# Side-chain swaps in an antibody against a beta-hydroxyacyl-ACP dehydratase

The starting design is an antibody Fv modeled against a beta-hydroxyacyl-ACP dehydratase from unclassified Elusimicrobiota. All structures and binding outcomes here are computed, and none has been tested in the lab.

Target: MTPAEVLKLLPRARPARFIDEILELDAEHITAKYTWREEDCAGHFPGNPVVPGVKMLEMGVQTGCVAWGLYLNEGRPPEGSPARSFSRVEKGSFKKMVRPGDTVVCTARASAAGDGLIEVDAVFSGGPQDGESAFTGAIR

Starting design: VH: QVQLVQSGAEVKKPGASVKVSCKAFGYTFTDQAIHWVRQAPGQGLEWVGWIVPAYGIMNYAQKFQGRVTMTRDTSISTAYMELSRLRSDDTAVYYCARDFDYNWDISGSDYWGQGTMVTVSS VL: DIQMTQSPSSVSASVGDRVTIACRASQSIDDDLNWYQQRPGKAPQLLIYAASSLYSGVPSRFSGSGSGTDFTLTINSLQPEDFATYYCQQYDSFSFTFGGGTKLEIK

Predicted structure:
């Protein structure tokens, strides 16, 4: 499957999609980017808009678990839903503020596999991000 | 105006389960995490876990792993906490609280529900 | 888990006094610390976030300081409405921990 084909399969009926483009996609990793917008902040401090950290986590899950999970399963979501490819957040480190106009890149790779699960490390870069923001999750 | 409204008090027997609801008003429910915090009578605050309403991303305090489940229904802006295999020391007021999540590195519970008393007794 | 130790467990003071409450983390948490006020029978309220930042609407007589492992909450010129229990709470990483609380009684 191509990056464009995977992007078309991402669900839109739930939280807003935080992927503008899938830059790299293969069996070893996925790289995606998103340019954050003022509406993503939801009035999250008048006069000082910042992107909520939970939306950065959602971008990471959409990239490393949902989109990459669709690719790894040939466009077939596990258990009938793309969101069910995500199992859990194991650990994370969140360091840098994101503001409207910032373009953030998420890169996700497998860190371990076994027992029908793939552990995924996701790292954020681009704009103000320097790779210090990361989390580990699991996919099926 | 931001407001969190919780379900009413519950009385349960040991071994049962309880499910507490927390309905959010006055903001976009999917934009911010919800914490669950409990307080036994005369005791301090104890964090139970948090849930991000989008995708149901969550983390539980180690003490509650295997007994707590946090869920949500985004169509009605409601978060849920279910605690199973109740015992008498689970008797507490259970609060939900919104995290204002000022990006990756700043957090705080700025709006709290009114609390739900859960009493576990034989 | 990161353990949070608050001291003292209770304090009595008079209106107008300066009160200082301490909170210690079992490991460095940088400035990832909040302070909450809980009046009897009420839900907690956020006072201080990021160790020293005053939450909106909180009176300036409240201040927070510290980083790493040692933190303090200071109430300058104590008022009658400050009768409450105060909790610190760490949020370094995805696992959160409260201190045991400090009950402030006004003579």
């Amino acid at each position: 499957m191509t990056p464009a084909e995977v992007l078309k399969l991402l669900p839109r009926a739930r939280p807003a999609r935080f992927i503008d483009e899938i830059l790299e996609l293969d069996a070893e990793h996925i790289t995606a980017k998103y340019t954050w917008r003022e509406e993503d902040c939801a009035g999250h401090f008048p006069g000082n808009p910042v992107v909520p950290g939970v939306k950065m986590l959602e971008m990471g899950v959409q990239t490393g678990c949902v989109a990459w999970g669709l690719y790894l399963n040939e466009g077939r979501p596990p258990e009938g839903s793309p969101a069910r490819s995500f199992s859990r957040v194991e650990k994370g480190s969140f360091k840098k503020m994101v503001r409207p106009g910032d373009t953030v890149v998420c890169t996700a790779r497998a860190s371990a596999a076994g027992d029908g699960l793939i552990e995924v490390d996701a790292v954020f870069s681009g704009g103000p991000q320097d790779g210090e923001s990361a989390f580990t999750g699991a996919i099926r | 105006q931001v407001q969190l409204v919780q379900s009413g008090a519950e009385v349960k027997k040991p071994g049962a389960s309880v499910k507490v609801s927390c309905k959010a008003f006055g903001y976009t429910f999917t934009d911010q995490a919800i914490h669950w915090v409990r307080q036994a009578p005369g005791q301090g605050l104890e964090w139970v876990g948090w849930i991000v309403p989008a995708y149901g991303i969550m983390n539980y305090a180690q003490k509650f792993q295997g007994r707590v489940t946090m869920t949500r229904d985004t169509s009605i802006s409601t978060a849920y906490m279910e605690l199973s295999r109740l015992r008498s020391d689970d008797t507490a007021v259970y609060y939900c609280a919104r995290d204002f999540d000022y990006n990756w590195d700043i957090s705080g519970s700025d709006y709290w529900g009114q609390g739900t008393m859960v009493t576990v007794s034989s | 888990d990161i353990q949070m130790t608050q001291s003292p467990s209770s304090v009595s003071a008079s209106v107008g006094d300066r009160v200082t409450i301490a909170c210690r983390a079992s490991q460095s948490i940088d400035d990832d610390l909040n302070w909450y006020q809980q009046r009897p029978g009420k839900a907690p309220q956020l006072l201080i976030y990021a160790a020293s930042s005053l939450y909106s609407g909180v009176p300036s007589r409240f201040s927070g300081s510290g980083s790493g492992t040692d933190f303090t909450l200071t109430i300058n010129s104590l008022q009658p409405e400050d009768f409450a229990t105060y909790y610190c709470q760490q949020y370094d990483s995805f696992s959160f921990t409260f201190g045991g609380g400090t009950k402030l009684e006004i003579k």

Binder residues carry H: or L: for the heavy or light chain, and target residues have no prefix. Numbering runs sequentially along each chain rather than following an antibody scheme.

In CDR-H2, H:Val52 rests on Val54, and H:Ile57 lies against Leu57, Val61 and Val89. In CDR-H3, H:Asp101 hydrogen-bonds to His44, Gly53 and Val54, H:Tyr102 meets Phe45, H:Asn103 meets Met97, and H:Trp104 sits among Met56, Phe94, Lys96 and Val98. From CDR-L3, L:Phe94 covers the target strand between Val89 and Phe94.

Each variant is built on and compared with the reference, the best design so far.

## H:A33Y + H:D101L + H:N103A

What happens with a larger CDR-H1 residue and a less polar CDR-H3?

Result: The swaps are predicted to be tolerated, with about the same rank, and the reference stays. H:Leu101 loses the aspartate's hydrogen bonds, H:Tyr33 leans on Val54, and H:Ala103 meets Phe45 instead of Met97. New nonpolar contact may offset the lost bonds.

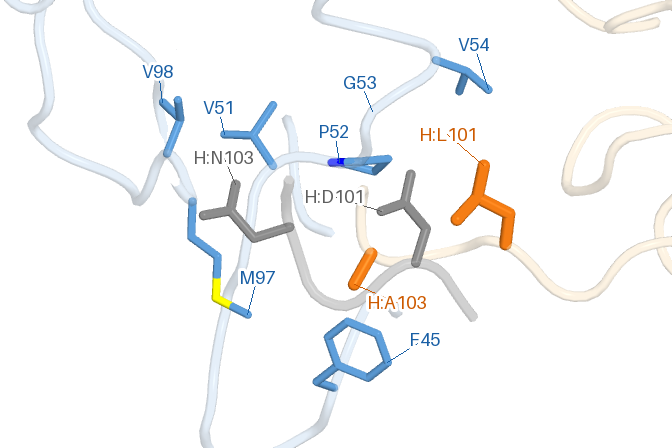
H:N103A and H:D101L, with old side chains gray, new ones orange, and target residues including Phe45, Gly53 and Met97 blue. Throughout, dashed lines are the polar contacts of just the one model drawn; the description keeps to bonds found in a majority of the models.

## H:Y55E + H:N103L + H:W104G

What if two aromatics become glutamate and glycine, with leucine at H:103?

Result: This variant ranks far better and becomes the reference. Where tyrosine only grazed the target, H:Glu55 forms a salt bridge with Arg12 and a hydrogen bond to Gln62. H:Leu103 still meets Met97. H:Gly104 gives up the tryptophan's packing, but may let the loop settle near Gly53. The swaps' separate contributions are unknown.

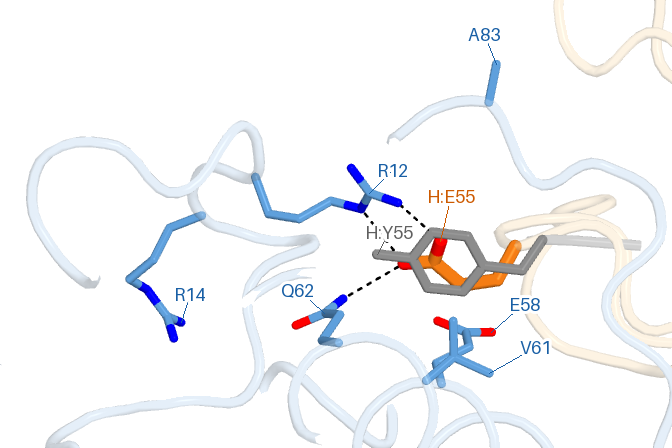
H:Y55E with target Arg12, Glu58 and Gln62.

## H:M58D + H:G104M + H:I106L + L:F94V

How does the interface respond to changes across CDR-H2, CDR-H3 and CDR-L3?

Result: The combination ranks far worse. H:Asp58 keeps its backbone bonds to Ser87 and Val89, but trades methionine's packing along Phe86 to Arg88 for a salt bridge with Arg88. H:Leu106 leaves Val54 and Phe94, and L:Val94 covers less of the target. New contacts from H:Met104 apparently cannot compensate.

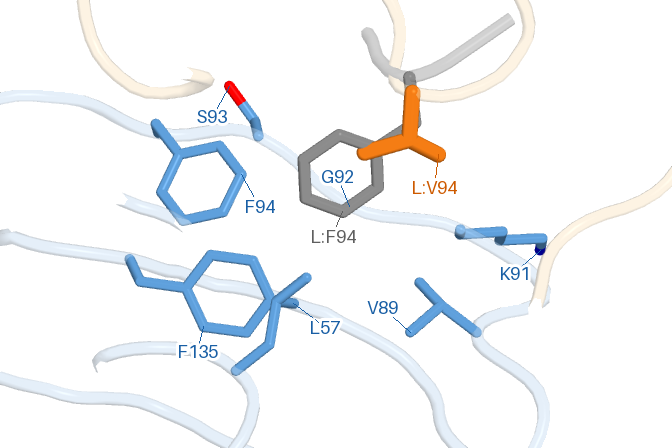
L:F94V with target Leu57, Val89, Lys91, Gly92 and Phe135.

## H:E55W + H:M58Q + H:D101I

Suppose two acids turn hydrophobic while a methionine turns polar?

Result: The set is predicted to be very damaging. H:Trp55 reaches Pro15 but loses the links to Arg12 and Gln62. H:Gln58 retains only backbone bonds, and H:Ile101 exchanges hydrogen bonds to His44 and Gly53 for contact with Phe45.

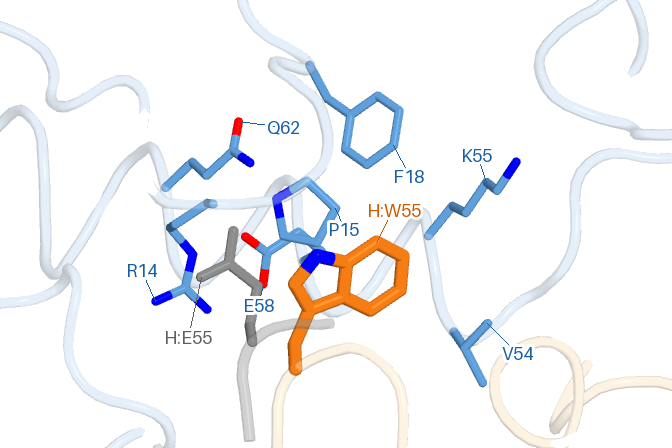
H:E55W with target Pro15, Glu58 and Gln62.

## H:A33V + H:E55Y + H:I106F

What do aromatics at H:55 and H:106 do alongside valine at H:33?

Result: The rank hardly moves, so the reference holds. The pose shifts, and H:Tyr55 replaces the Arg12 salt bridge with a backbone hydrogen bond to Arg14 and packing around Pro15, Phe18 and Lys55, plausibly an even trade. H:Phe106 finds no stable partner, while H:Val33, like alanine, only brushes Val54.

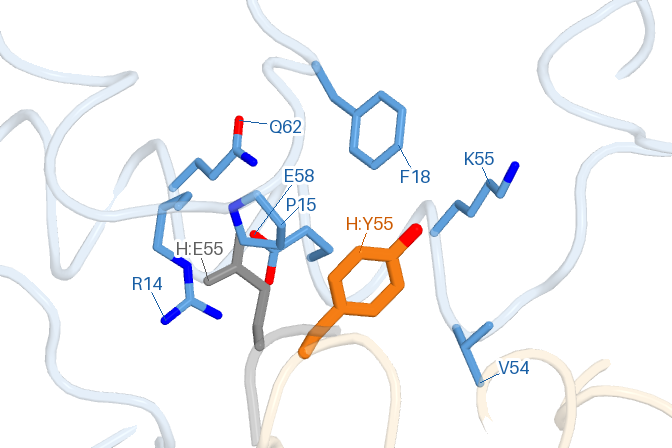
H:E55Y with target Arg14, Pro15, Phe18 and Lys55.

## H:I57T + H:G104D + H:D105I

What follows when H:57 and H:104 become polar and H:105 becomes hydrophobic?

Result: The design ranks far worse. H:Thr57 merely skims the Leu57, Val61 and Val89 patch that isoleucine covered, probably being too small and polar for it. H:Asp104 adds a charge with little contact. H:Ile105 extends to Lys95 and Lys96, but neighboring H:Ile106 comes off Val54 and Phe94.

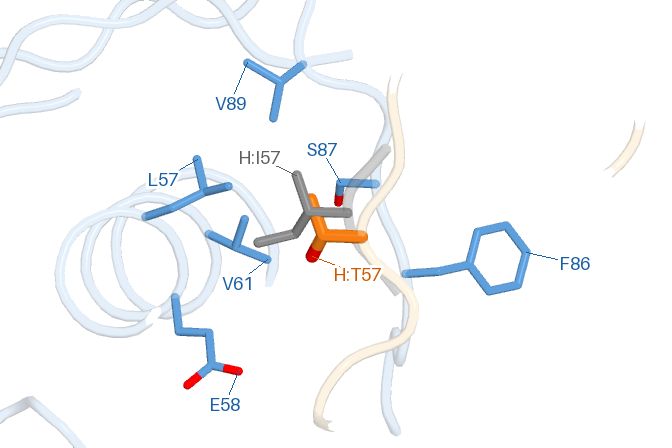
H:I57T with target Leu57, Val61 and Val89.

## H:A54R + H:M58S + L:F94W

How do arginine and serine in CDR-H2 combine with a larger CDR-L3 ring?

Result: Together they rank worse. H:Arg54 forms a salt bridge with Glu58 but sits near the like charge of Lys55. H:Ser58 loses methionine's packing and the backbone bond to Val89. L:Trp94 keeps most of phenylalanine's contacts, which suggests that the cost lies in CDR-H2.

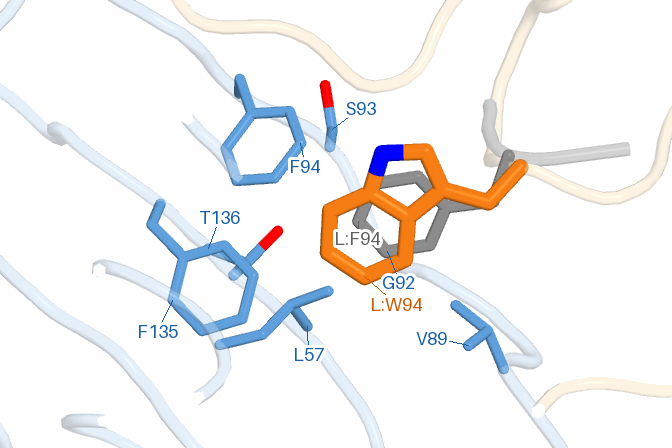
L:F94W with target Leu57, Val89, Phe94 and Phe135.

## H:V52Y + H:I57L + H:D101S + H:I106L

What if two isoleucines become leucines, with tyrosine at H:52 and serine at H:101?

Result: The predicted damage is large. H:Leu57 loses Glu58 and Val61, and H:Leu106 loses Phe94, hinting that shape matters as well as hydrophobicity. H:Tyr52 keeps Val54 but not Glu58. H:Ser101 holds His44 while releasing Pro52 and Gly53.

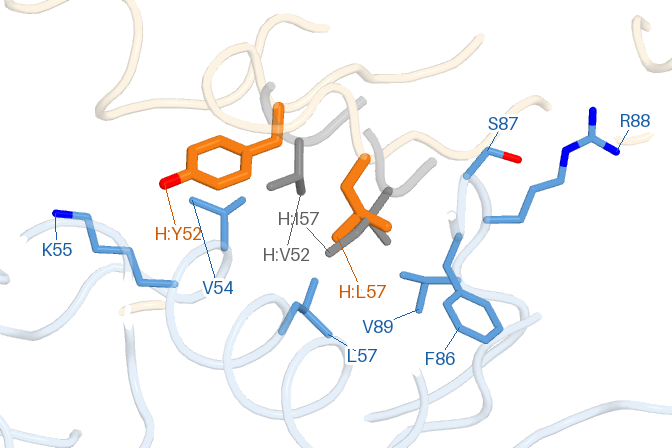
H:I57L and H:V52Y with target Val54, Leu57 and Val89.

## H:D101S + H:L103V + H:G104S

How does CDR-H3 fare with two serines and a valine?

Result: This variant ranks worse. H:Ser101 has no lasting contact, so the bonds to His44 and Gly53 disappear from that position. H:Val103 stays on Met97 and H:Ser104 reaches Lys96 and Met97, yet H:Asp105 leaves Phe94 and H:Ile106 leaves Val54. The loop may sit less snugly overall.

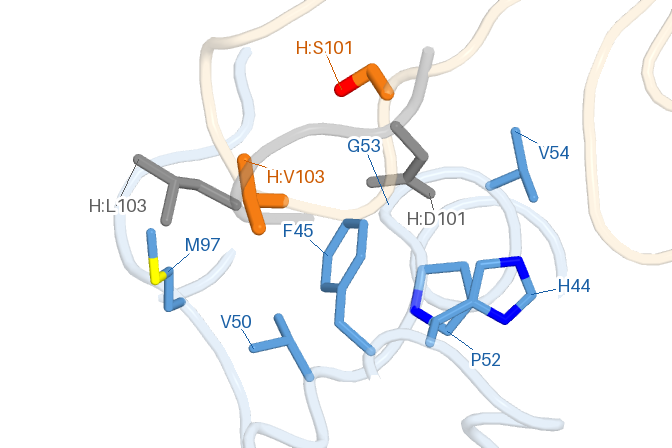
H:L103V and H:D101S with target His44, Gly53 and Met97.

## H:M58T + H:I106N + L:S93D

What does a more polar binding surface do?

Result: It ranks far worse. H:Thr58 and L:Asp93 add hydrogen bonds to the backbone of Ser87 and Gly92, respectively. However, methionine's packing is gone, H:Asn106 disengages from Val54 and Phe94, and H:Asp101 loses its Gly53 bond. The new bonds seem a poor substitute for buried nonpolar surface.

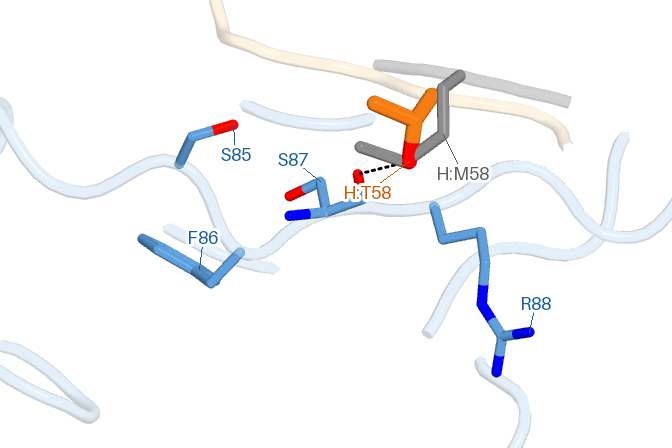
H:M58T with target Phe86, Ser87 and Arg88.

## H:V52W + H:A54H + H:N59S + H:G104M

What comes of enlarging three side chains and shortening H:59?

Result: These swaps are predicted to be highly damaging. H:Trp52 adds contact with Lys55, H:Met104 presses against Gly53, Phe94 and Lys96, and H:Ser59 bonds to the Val89 backbone. But the pose shifts, H:His54 loses Glu58, and H:Ile57 loses Val89. The extra bulk may push the antibody out of place.

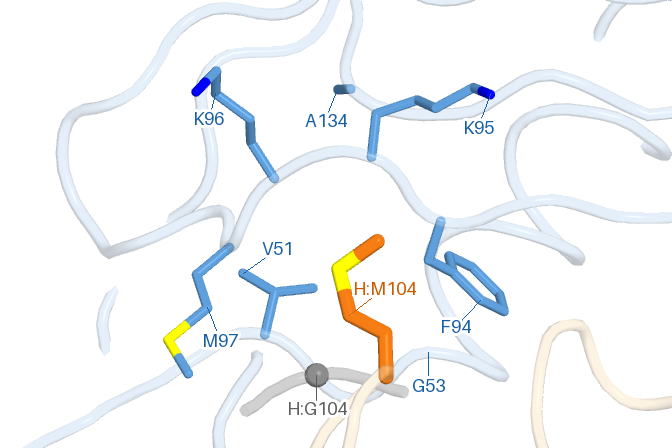
H:G104M with target Gly53, Phe94 and Lys96.

## H:A33V + H:E55Y + H:I106F + L:S53N

Does a CDR-L2 asparagine alter how this earlier heavy-chain trio behaves?

Result: The set is again predicted to be tolerated, ranking about level, and is not carried forward. Neither serine nor asparagine at L:53 engages the target, consistent with a neutral swap. In a shifted pose, H:Tyr55 lies against Val54, Lys55 and Glu58, and H:Phe106 meets Phe45.

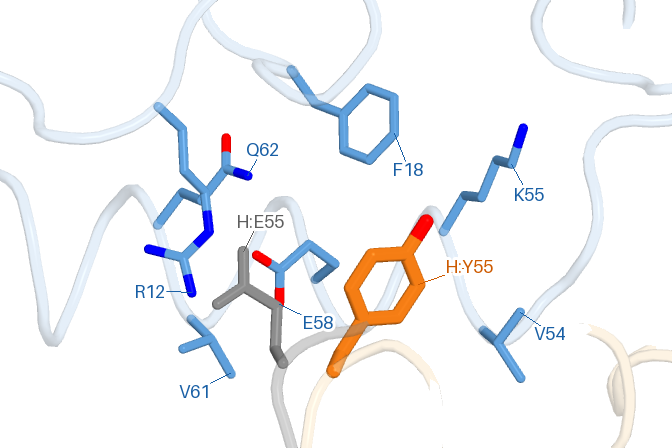
H:E55Y with target Arg12, Val54, Lys55 and Glu58.

## H:L103N + H:I106F + L:D32K

What if a CDR-L1 charge reversal accompanies asparagine and phenylalanine in CDR-H3?

Result: The combination is predicted to be advantageous and becomes the reference. H:Asn103 keeps the Met97 contact, and H:Phe106 keeps Phe94 but not Val54. L:Lys32 lightly touches Ser93 and Phe94, where aspartate had no stable contact. These small changes do not explain the gain.

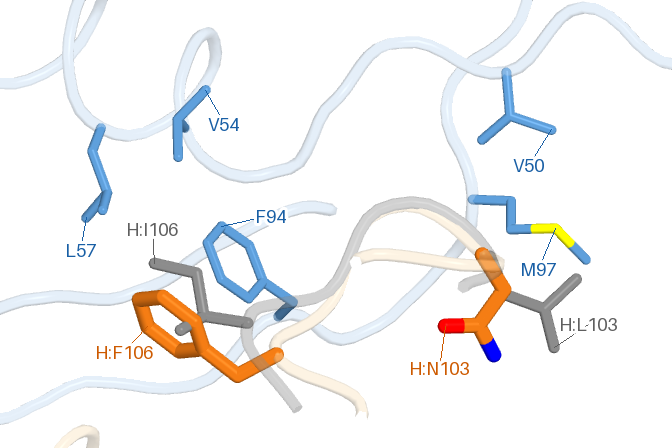
H:I106F and H:L103N with target Val54, Phe94 and Met97.

## H:A33P + H:D101N + L:S93T

How does a neutral amide at H:101 fare alongside a new proline and threonine?

Result: The variant ranks far worse. H:Asn101 bonds to Gly53 through its backbone and joins H:Pro33 against Val54, but loses His44 and Pro52. L:Thr93 remains peripheral. Leucine at H:101 was tolerated in another background, so context or proline's backbone restriction may contribute.

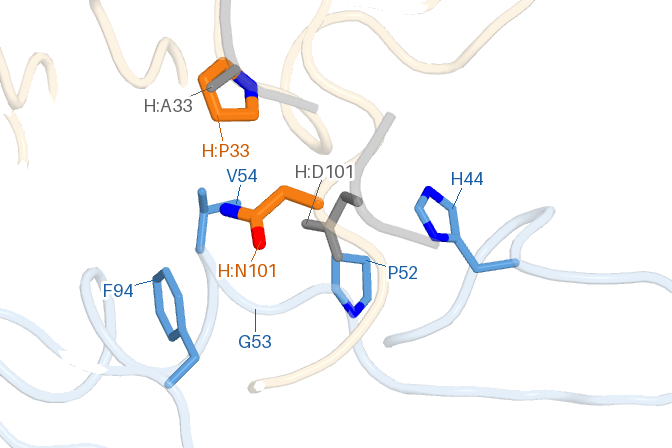
H:D101N and H:A33P with target His44, Pro52, Gly53 and Val54.

## H:E55Y + H:Y102I + H:D105Y + L:F94V

What happens when two acids become tyrosines and two aromatics become aliphatic?

Result: This design ranks better and takes over as the reference. Aspartate at H:105 met only Phe94, whereas H:Tyr105 also lies along Lys95 and Lys96 and hydrogen-bonds to the backbone from Lys95 to Met97, a plausible source of the gain. H:Tyr55 trades its predecessor's polar links for packing, and H:Ile102 stays marginal. L:Val94 covers less surface but forms a backbone bond with Gly92, as H:Gly104 now does with Gly53.

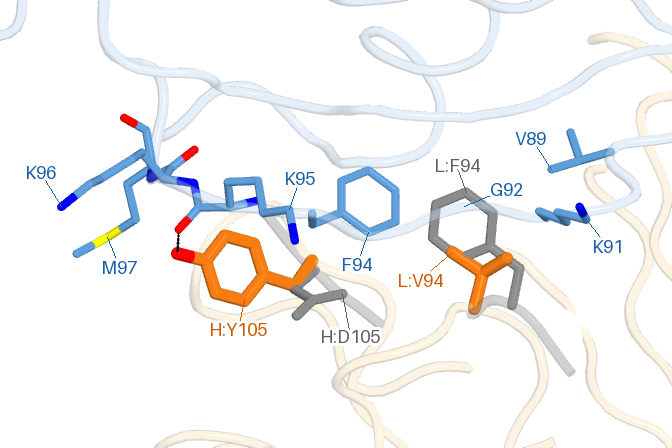
L:F94V and H:D105Y with target Gly92, Phe94, Lys95, Lys96 and Met97.

## The resulting design

That last variant is the best overall, ranking far better than the start with a confidently predicted interface. Its net changes are H:Y102I + H:W104G + H:D105Y + H:I106F + L:D32K + L:F94V, since H:55 and H:103 have returned to their starting residues.

Final sequence: VH: QVQLVQSGAEVKKPGASVKVSCKAFGYTFTDQAIHWVRQAPGQGLEWVGWIVPAYGIMNYAQKFQGRVTMTRDTSISTAYMELSRLRSDDTAVYYCARDFDINGYFSGSDYWGQGTMVTVSS VL: DIQMTQSPSSVSASVGDRVTIACRASQSIDDKLNWYQQRPGKAPQLLIYAASSLYSGVPSRFSGSGSGTDFTLTINSLQPEDFATYYCQQYDSVSFTFGGGTKLEIK

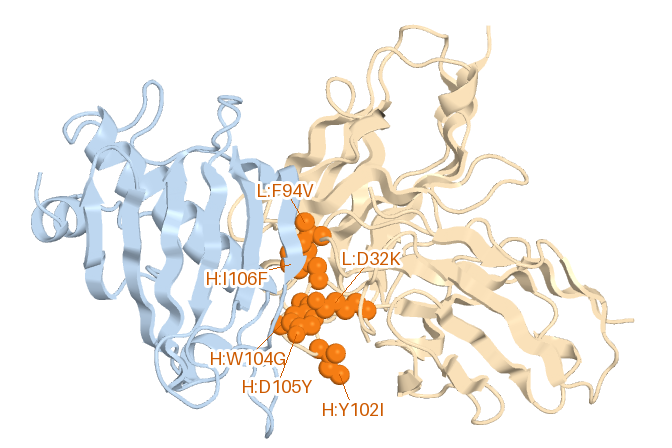
The whole final complex, with the target pale blue, the binder pale orange, and side chains that differ from the start as orange spheres.

## What this target wants from a binder

Because the swaps come in groups, preferences at single positions are inferences.

In CDR-H2, the predictions favor backbone pairing with Ser87 and Val89, supported by hydrophobic side chains: H:Met58 on Phe86 and Arg88, H:Ile57 on Leu57 and Val61, and H:Trp50 on Leu57 and Val89. H:55 accepts either glutamate for polar links or tyrosine for packing.

In CDR-H3, they favor H:Asp101 bonding to His44 and Gly53, glycine at H:104, and aromatics at H:105 and H:106 around Phe94. The light chain adds hydrogen bonds to the target backbone from L:Lys32 and L:Val94, and a ring at L:94 appears dispensable.

The predictions argue against polar replacements for H:Met58, threonine or leucine at H:57, bulk at H:52 or H:54, a side chain at H:104, and leucine or asparagine at H:106. Every variant introducing one of these ranks below its reference, even when it gains a salt bridge or hydrogen bond.